Nanobody design against fungal ATP23

The target is the fungal mitochondrial inner membrane protease ATP23: MSDTNGQVTTTPASVPSVQEELTPEKKASLCAKCDEHKKWMMEYSPSVRFMFEQIKQAGGYVSPNKIKCEICPDPKLGGFHPELGIQLCANYIPDKWVLNDTLSHELVHWYDNTRFKVDWMNLRHHACSEIRAASLSGECAIMTEFWRNSGMMRIAKGHQVCVKRRAALSVVGHPKCRDMDHANQIVDEVFRSCFNDTRPFEMIYR

The starting binder is a nanobody (VHH): QVQLVESGGGLVQVGGSLRLSCVVSGSVSEILSMGWYRQAPGKRREMVADIHRSGKAEYAGSVKGRFTISRDNAKKTSYLQMNNVKPEDTGVYYCRLLSFNEYWGQGTQVTVSS

Predicted starting complex, target first:
Amino acid sequence: MSDTNGQVTTTPASVPSVQEELTPEKKASLCAKCDEHKKWMMEYSPSVRFMFEQIKQAGGYVSPNKIKCEICPDPKLGGFHPELGIQLCANYIPDKWVLNDTLSHELVHWYDNTRFKVDWMNLRHHACSEIRAASLSGECAIMTEFWRNSGMMRIAKGHQVCVKRRAALSVVGHPKCRDMDHANQIVDEVFRSCFNDTRPFEMIYR
Amino acid sequence: QVQLVESGGGLVQVGGSLRLSCVVSGSVSEILSMGWYRQAPGKRREMVADIHRSGKAEYAGSVKGRFTISRDNAKKTSYLQMNNVKPEDTGVYYCRLLSFNEYWGQGTQVTVSS
Repeated sequence: MSDTNGQVTTTPASVPSVQEELTPEKKASLCAKCDEHKKWMMEYSPSVRFMFEQIKQAGGYVSPNKIKCEICPDPKLGGFHPELGIQLCANYIPDKWVLNDTLSHELVHWYDNTRFKVDWMNLRHHACSEIRAASLSGECAIMTEFWRNSGMMRIAKGHQVCVKRRAALSVVGHPKCRDMDHANQIVDEVFRSCFNDTRPFEMIYR
Repeated sequence: QVQLVESGGGLVQVGGSLRLSCVVSGSVSEILSMGWYRQAPGKRREMVADIHRSGKAEYAGSVKGRFTISRDNAKKTSYLQMNNVKPEDTGVYYCRLLSFNEYWGQGTQVTVSS
């Protein structure tokens, strides 16, 4: 089986059931809804707009035509490829809030690729960007509600568990990754440094 | 539905030439590369040639200098020109399209007769 040559994909928090065969009309409807939500996020989402600006300041540019809503054959929410841009999987993204988290996640990969010399065929580089994207995108945010007055330490641990799990699920799909144990080893190896690297954010909730 | 349709396979004499074509149908947003792989009976599928959308081509050592891969982006088609074919070129040739996803054709048989 072939090498995906540096594509980074975002795996759902749980694997969806096998997708039933979709009619062409249903596929078009799903992609149209995805495009509508994408346009709304690009105009009004604070996280998406912030990432666009930060990528621009890092010397890159996110062309809107490089963010594609598609019907994906395998269960995933989206992906990033340095040459192709961002894929949003219209048939697996259930609502606009998940779309916002997915797009924010892939924009962290775009930022990393622009700001650093990422070798996407290097497991540790891949894992680091996945840790950062999962941490910074909001997809683990419900595990990270910090209240200043609080006994929220278990919620803080939950955030790191969520980030590690999501990163390992992405890393295990990498062509150089042998299995889930290997994915977990790589994630654990780079976790502290990559999790603490919050660029471009200066203050985040953890 | 992305589909890859190979054509041009068949019987060819040693030293002869054959041209394989692979046409992409259906919706695919961006094509990063198109390639050709082959599988002989009892062997693993191996890369034969790959052409990146920039036009850069890569070849297996066993076919370098004899095979040429090209692509027509407007027609979403890749071609494999096989010259000076050898018996070891016999096998099923599969078209590969790499985008955000990877797609394969059904394969076309190439048989080099002695």

The site centres on the target's strand residues His81 and Leu84 to Gln87, flanked by Lys68 and Glu70 and by loop residues Pro73, Lys76 and Glu83. The binder meets it with all three CDR loops. Numbering runs sequentially along each chain and follows no antibody scheme.

All structures here are predictions, and every verdict on binding is computed from them rather than measured. Each step mutates the parent, meaning the best design so far, and is compared with it.

Step 1 is Leu98Phe + Glu102Tyr, both in CDR3. Leu98 rests against the target's Thr4, while Glu102 only grazes its Met1 and Ser2. The pair is predicted to be helpful, and the variant becomes the parent. In a shifted pose, Phe98 lies against the target's Gln7 and His81. Tyr102 hydrogen bonds to the target backbone at Asp3 and Thr4 and leans on Thr4 and Pro175. The binder's Phe100 also picks up the target's Gly79 and Phe80 while leaving Ile86. The two new rings probably fill space better than the old side chains, though neither can be credited alone.

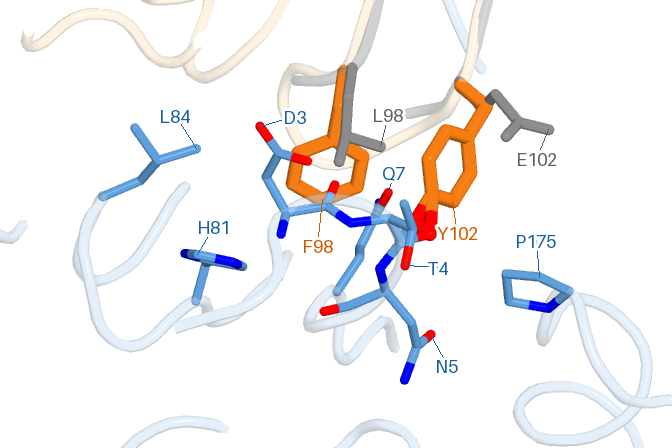
Leu98Phe + Glu102Tyr with the old binder laid onto the new pose, showing old side chains in gray, new ones in orange and target residues, including Thr4, Gln7, His81 and Pro175, in blue. Throughout, dashed lines are the polar contacts of just the one model drawn; the description keeps to bonds found in a majority of the models.

Step 2 is Phe100Asn + Tyr103Leu in CDR3. Phe100 spreads over the target's Gly79, Phe80, His81, Leu84, Gly85 and Gln87, and Tyr103 covers its Pro73 and Asp74, hydrogen bonding to the latter. This variant is expected to be a far weaker binder. It has no reliable placement on the target. Removing both rings plausibly strips away too much packing, but their shares of the loss cannot be separated.

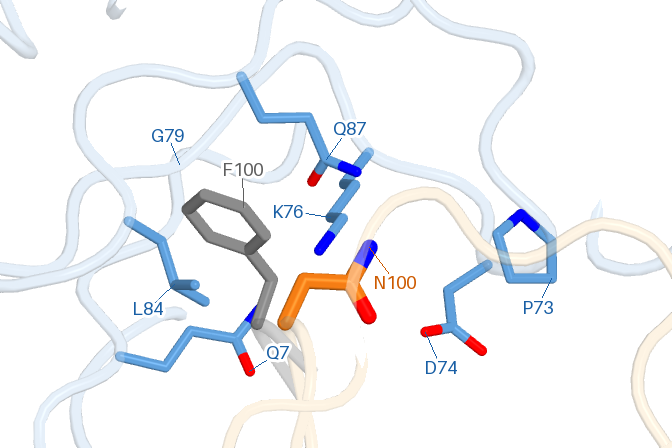
Phe100Asn + Tyr103Leu laid onto the parent's pose, near target Pro73, Asp74, Gly79, Leu84 and Gln87.

Step 3 is Glu30Ile in CDR1, where the glutamate only brushes the target's Lys68 and Leu84 in this parent. The mutation is predicted to be harmless but brings no gain, so the parent stays. Ile30 settles against Leu84, while the binder's Arg53 loses its hydrogen bond to the target's Glu83 backbone and its closeness to Lys66. These small changes may cancel out.

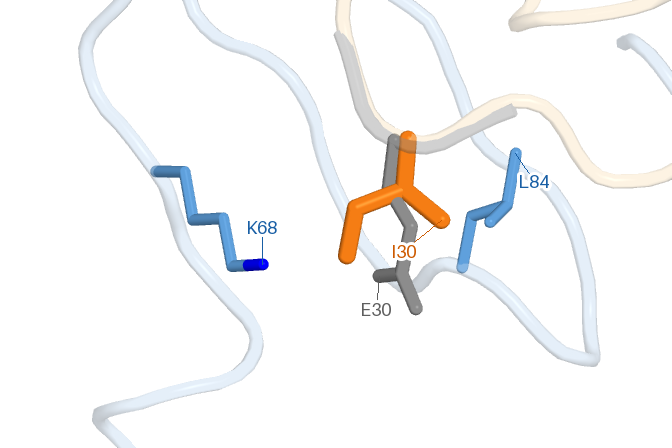
Glu30Ile beside target Lys68 and Leu84.

Step 4 is Ser33Arg + Tyr102Asn. Ser33 in CDR1 has no lasting contact with the target, whereas Tyr102 engages the target's Asp3, Thr4 and Pro175. A weaker binder is expected, and the pair is dropped. The pose moves, with Arg33 reaching the target's Met1 and Asn102 just skimming Asp3 and Thr4. The binder's Glu30 gains a salt bridge to the target's Lys66, but its Phe98 leaves His81. Lost ring packing is a likely cause, although the arginine could contribute.

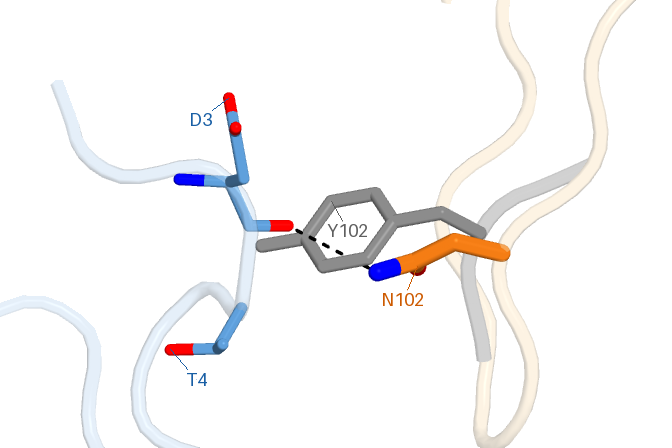
Tyr102Asn near target Asp3 and Thr4, with the old binder laid onto the new pose.

Step 5 is Asp50His, at a CDR2 position that makes no consistent contact with the target. It is predicted to be very harmful. The complex no longer takes a dependable pose, which the contacts do not explain. The aspartate may help organize the binder's own surface beneath the loops.

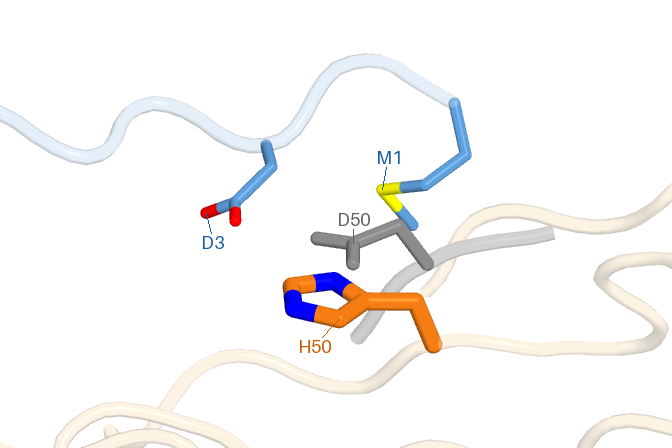
Asp50His with target Met1 and Asp3.

Step 6 is Leu32Trp in CDR1. The leucine nestles among the target's His81, Glu83 and Leu84. With tryptophan, the design is expected to be a much weaker binder. No trustworthy pose emerges, suggesting that the broad, rigid indole cannot fit where the branched leucine does.

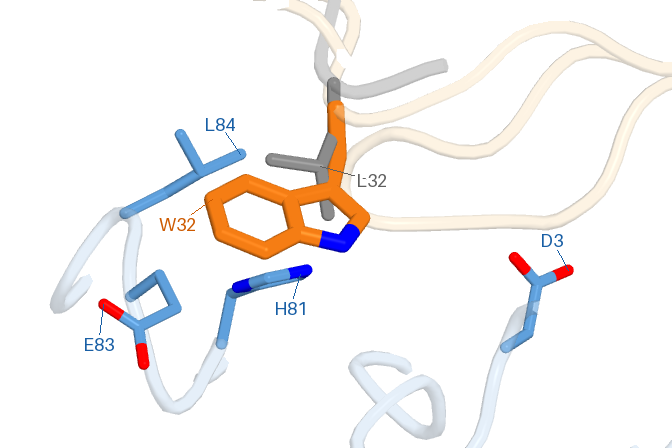
Leu32Trp among target His81, Glu83 and Leu84.

Step 7 is Phe98Trp, replacing the CDR3 ring that lies on the target's Gln7 and His81. The mutation is predicted to be strongly harmful. The binder's position becomes uncertain. Since the side chain is still aromatic, the likely trouble is its size or shape, with room beside the target's His81 for a phenyl ring but perhaps not an indole.

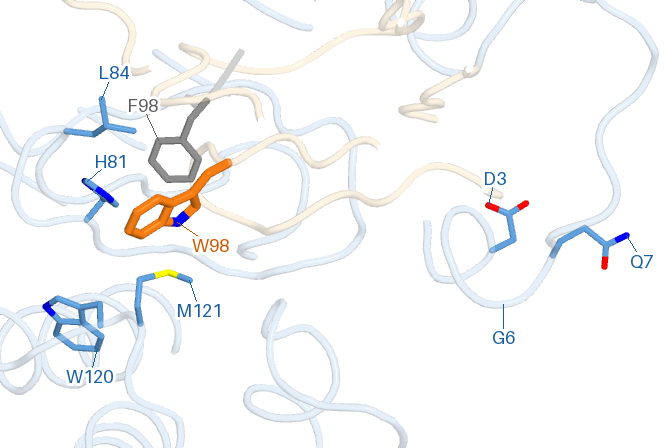
Phe98Trp with target Gln7, His81, Leu84, Trp120 and Met121.

Step 8 is Leu32Phe, again at the leucine held by the target's His81, Glu83 and Leu84. The variant is expected to be a far weaker binder than the parent. As with tryptophan, no convincing complex forms. Both replacements are hydrophobic, so this spot seems to select for shape and to exclude large flat rings.

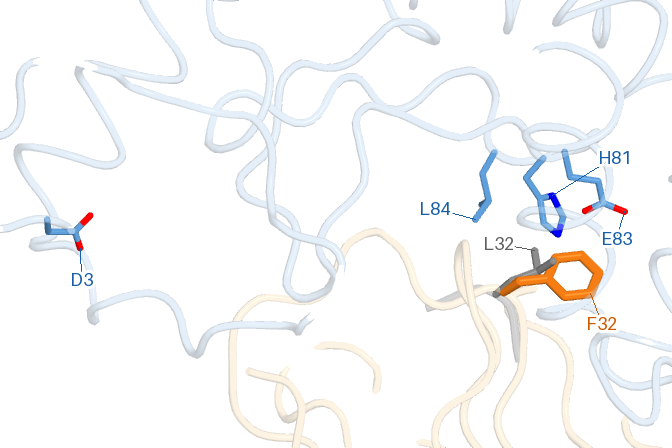
Leu32Phe among target His81, Glu83 and Leu84.

Step 9 is Tyr103Arg. The tyrosine lies over the target's Pro73 and Asp74 and hydrogen bonds to Asp74. The exchange is predicted to be harmful. Arg103 does form a salt bridge with Asp74, but the packing on both residues is gone. An exposed charge pair competes with water, and it probably cannot repay the loss of a ring resting on proline.

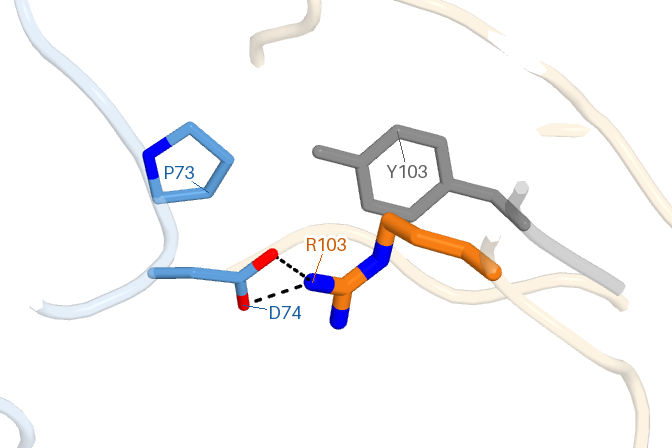
Tyr103Arg next to target Pro73 and Asp74.

Step 10 is Asp50Lys, which reverses the charge of a residue with no steady hold on the target. A much weaker binder is expected. Here too the pose is unresolved and the contacts offer no explanation. Histidine and lysine both add bulk and remove a negative charge, and either change could disturb the binder's own structure.

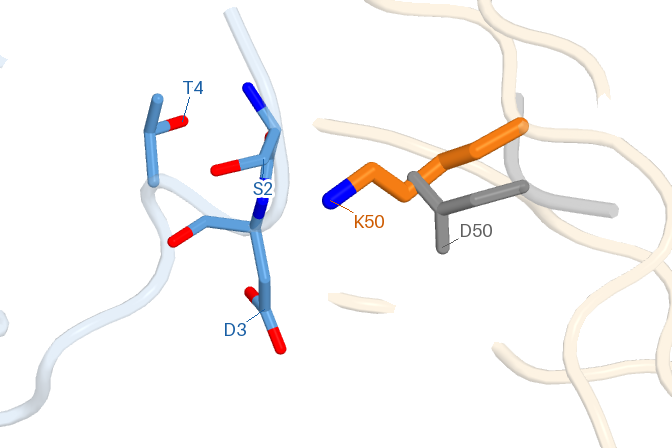
Asp50Lys with target Ser2, Asp3 and Thr4.

Step 11 is Arg53Ser in CDR2. The arginine hydrogen bonds to the backbone of the target's Glu83 but also sits near the positive charge of its Lys66. The mutation is predicted to be harmless, with no advantage, and is not carried forward. The pose shifts and Ser53 makes no regular contact. Relief from repulsion may offset the lost hydrogen bond, or neither may matter much.

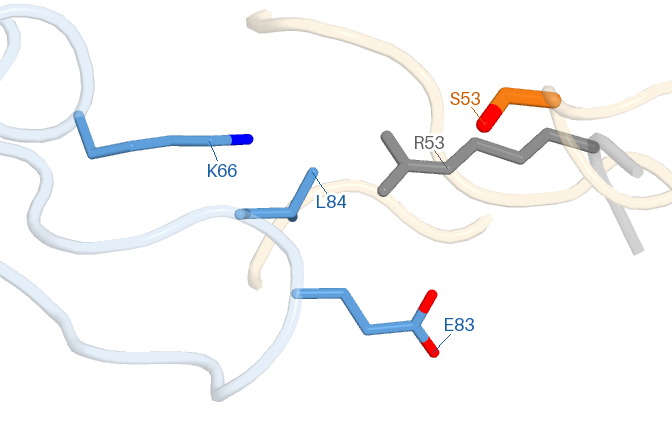
Arg53Ser near target Lys66, Glu83 and Leu84.

Step 12 is Asp50Pro + Phe98Trp. Asp50 has no stable target contact, and Phe98 sits against the target's Gln7 and His81. Together they are predicted to be very harmful. No reliable pose remains. Phe98Trp did the same by itself in step 7, so this result says little about the proline.

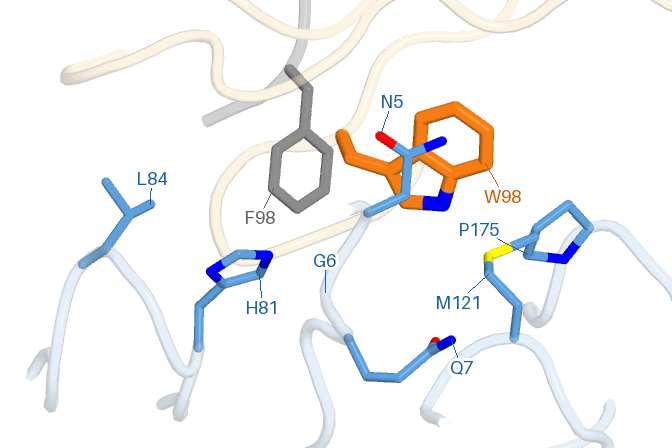
Phe98Trp with target Gln7, His81, Leu84, Met121 and Pro175.

Step 13 is Arg96Ile at the base of CDR3, where the arginine makes only glancing contact with the target's Asp3 and Thr4. The variant is expected to be a stronger binder and becomes the parent. Ile96 itself only grazes the target's Pro175, but the pose shifts and the binder's framework Tyr37 now rests on that proline. Its Phe100 trades the target's His81 for Ile86, and its Arg44 comes near the like-charged Arg178 of the target. The gain looks indirect: removing a long, charged side chain may let the framework settle against the Pro175 loop.

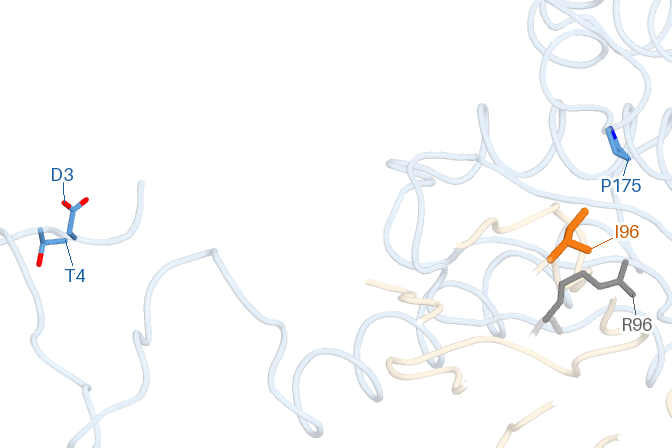
Arg96Ile with target Asp3, Thr4 and Pro175.

Step 14 is Tyr103Ser. In the new parent, the tyrosine still covers the target's Pro73 and hydrogen bonds to Asp74. Serine is predicted to be harmful here. It hardly reaches Asp74, and a new hydrogen bond from the binder's Asn101 to the target's Lys76 does not make up the difference. Serine and arginine both lose the packing on Pro73, which points to the ring as the useful feature.

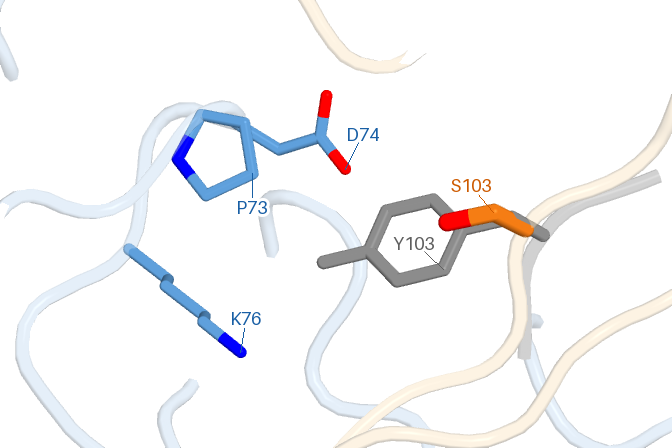
Tyr103Ser near target Pro73, Asp74 and Lys76.

Step 15 is Ser27His in CDR1, where the serine lightly touches the target's Pro73. The variant is expected to be neither a stronger nor a weaker binder, and the parent is kept. His27 only skims the target's Lys27 and Pro73, so the position is probably too peripheral to matter much.

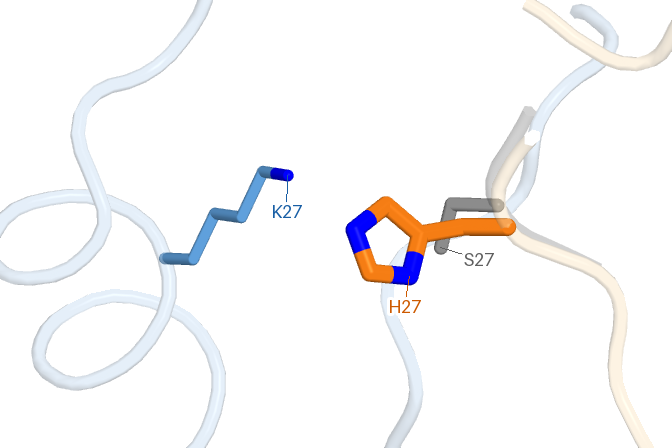
Binder mutation Ser27His beside target Lys27.

Step 16 is Phe98Leu + Tyr102Glu, restoring the starting residues. In this parent, Phe98 lies on the target's His81 and Tyr102 on its Pro175. The reversal is predicted to be strongly harmful. Neither replacement keeps a steady contact, and as the pose shifts, the binder's Tyr37 leaves Pro175 and its Glu30 loses a salt bridge to the target's Lys68. This agrees with step 1 and suggests that the rings, as a pair, help set the binder's orientation.

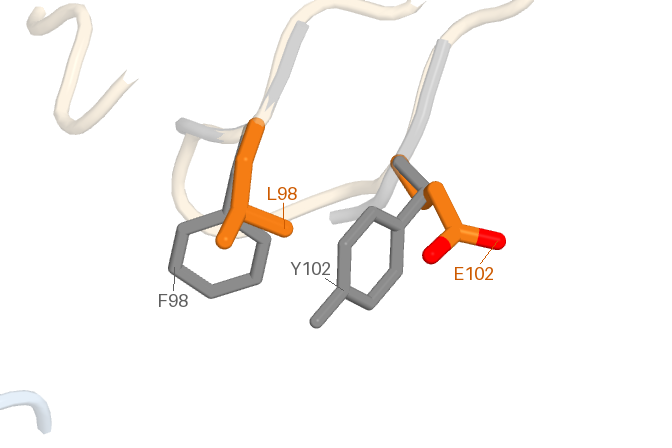
Phe98Leu + Tyr102Glu with the old binder laid onto the new pose and no target residue close enough to draw.

Step 17 is Leu32Ala + Ile96Arg. Leu32 touches the target's His81, Glu83 and Leu84, while Ile96 sits at the edge of its Pro175. The result is expected to be a far weaker binder. Ala32 keeps His81 and Leu84 but loses Glu83, and Arg96 finds no consistent partner. In the altered pose, the binder's Tyr37 and Trp104 both lift off Pro175. That fits an undoing of step 13, though the smaller side chain at position 32 may add to the loss.

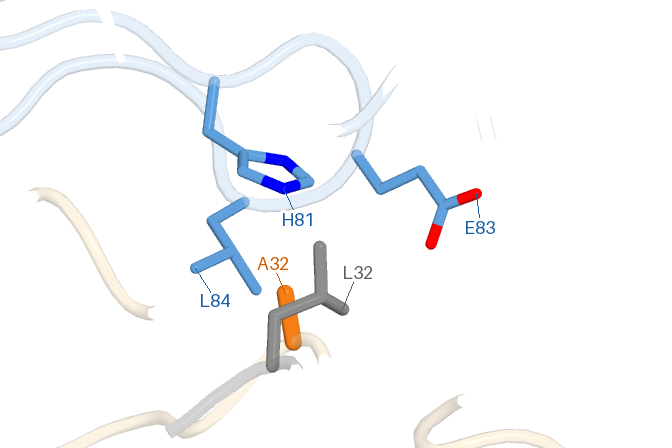
Leu32Ala with target His81, Glu83 and Leu84.

Step 18 is Ser29Tyr + Phe100Asn. Ser29 in CDR1 hydrogen bonds to the target's Glu70, and Phe100 covers its Gly79, Phe80 and the stretch from Leu84 to Gln87. The combination is predicted to be very harmful. The binder cannot be placed with confidence. Phe100Asn is shared with step 2, making the loss of that ring the leading suspect, but it is never tested alone.

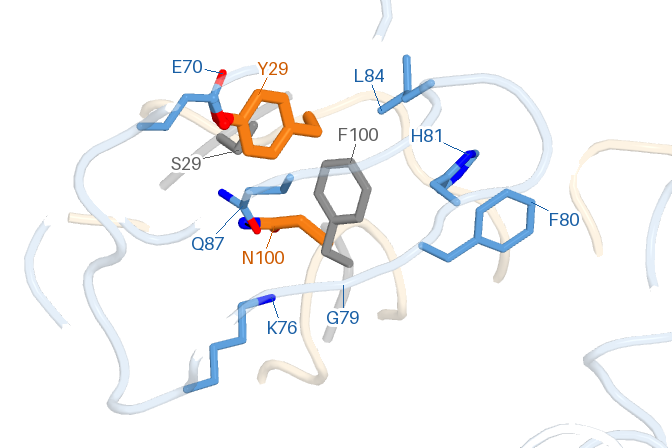
Ser29Tyr + Phe100Asn near target Glu70, Gly79, Phe80, Leu84 and Gln87.

The best design overall comes from step 13 and carries Arg96Ile + Leu98Phe + Glu102Tyr. It is expected to be a far stronger binder than the start, although its modelled interface is only moderately confident.

Its sequence is: QVQLVESGGGLVQVGGSLRLSCVVSGSVSEILSMGWYRQAPGKRREMVADIHRSGKAEYAGSVKGRFTISRDNAKKTSYLQMNNVKPEDTGVYYCILFSFNYYWGQGTQVTVSS

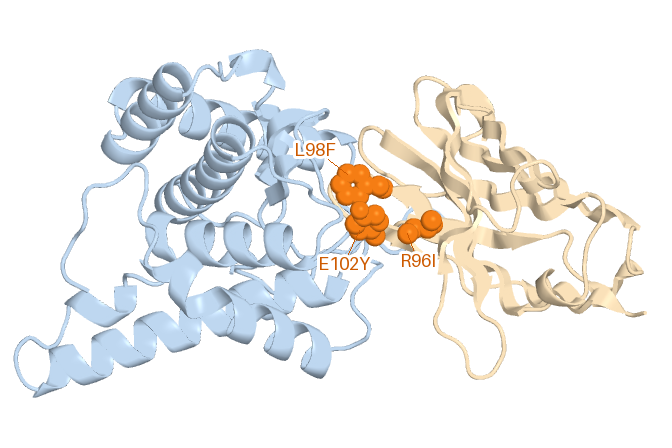
The final complex, with the target in pale blue, the binder in pale orange and the side chains that differ from the start as orange spheres.

Against this target, the predictions favor an aromatic CDR3 with side chains of the proper size. Phe100 covers the target's strands around Gly79 and Leu84 to Gln87, and Phe98 meets His81. Tyr103 supplies both a ring for the target's Pro73 and a hydrogen bond for Asp74. Tyr102 joins the framework's Tyr37 and Trp104 on the target's Pro175, an arrangement favored by isoleucine over arginine at position 96. In CDR1, the spot by the target's His81, Glu83 and Leu84 suits a medium aliphatic side chain such as Leu32.

Around this core, the binder's Ser29, Glu30, His52 and Asn101 make polar contacts with the target's Glu70, Lys68, Glu83 and Asp74 respectively, and binder positions 27, 30 and 53 tolerate the substitutions tried. The predictions argue against aromatic rings at position 32, tryptophan at 98, and trading the CDR3 rings for small or charged residues, even when a salt bridge results. They also favor keeping Asp50, despite its lack of steady contact with the target.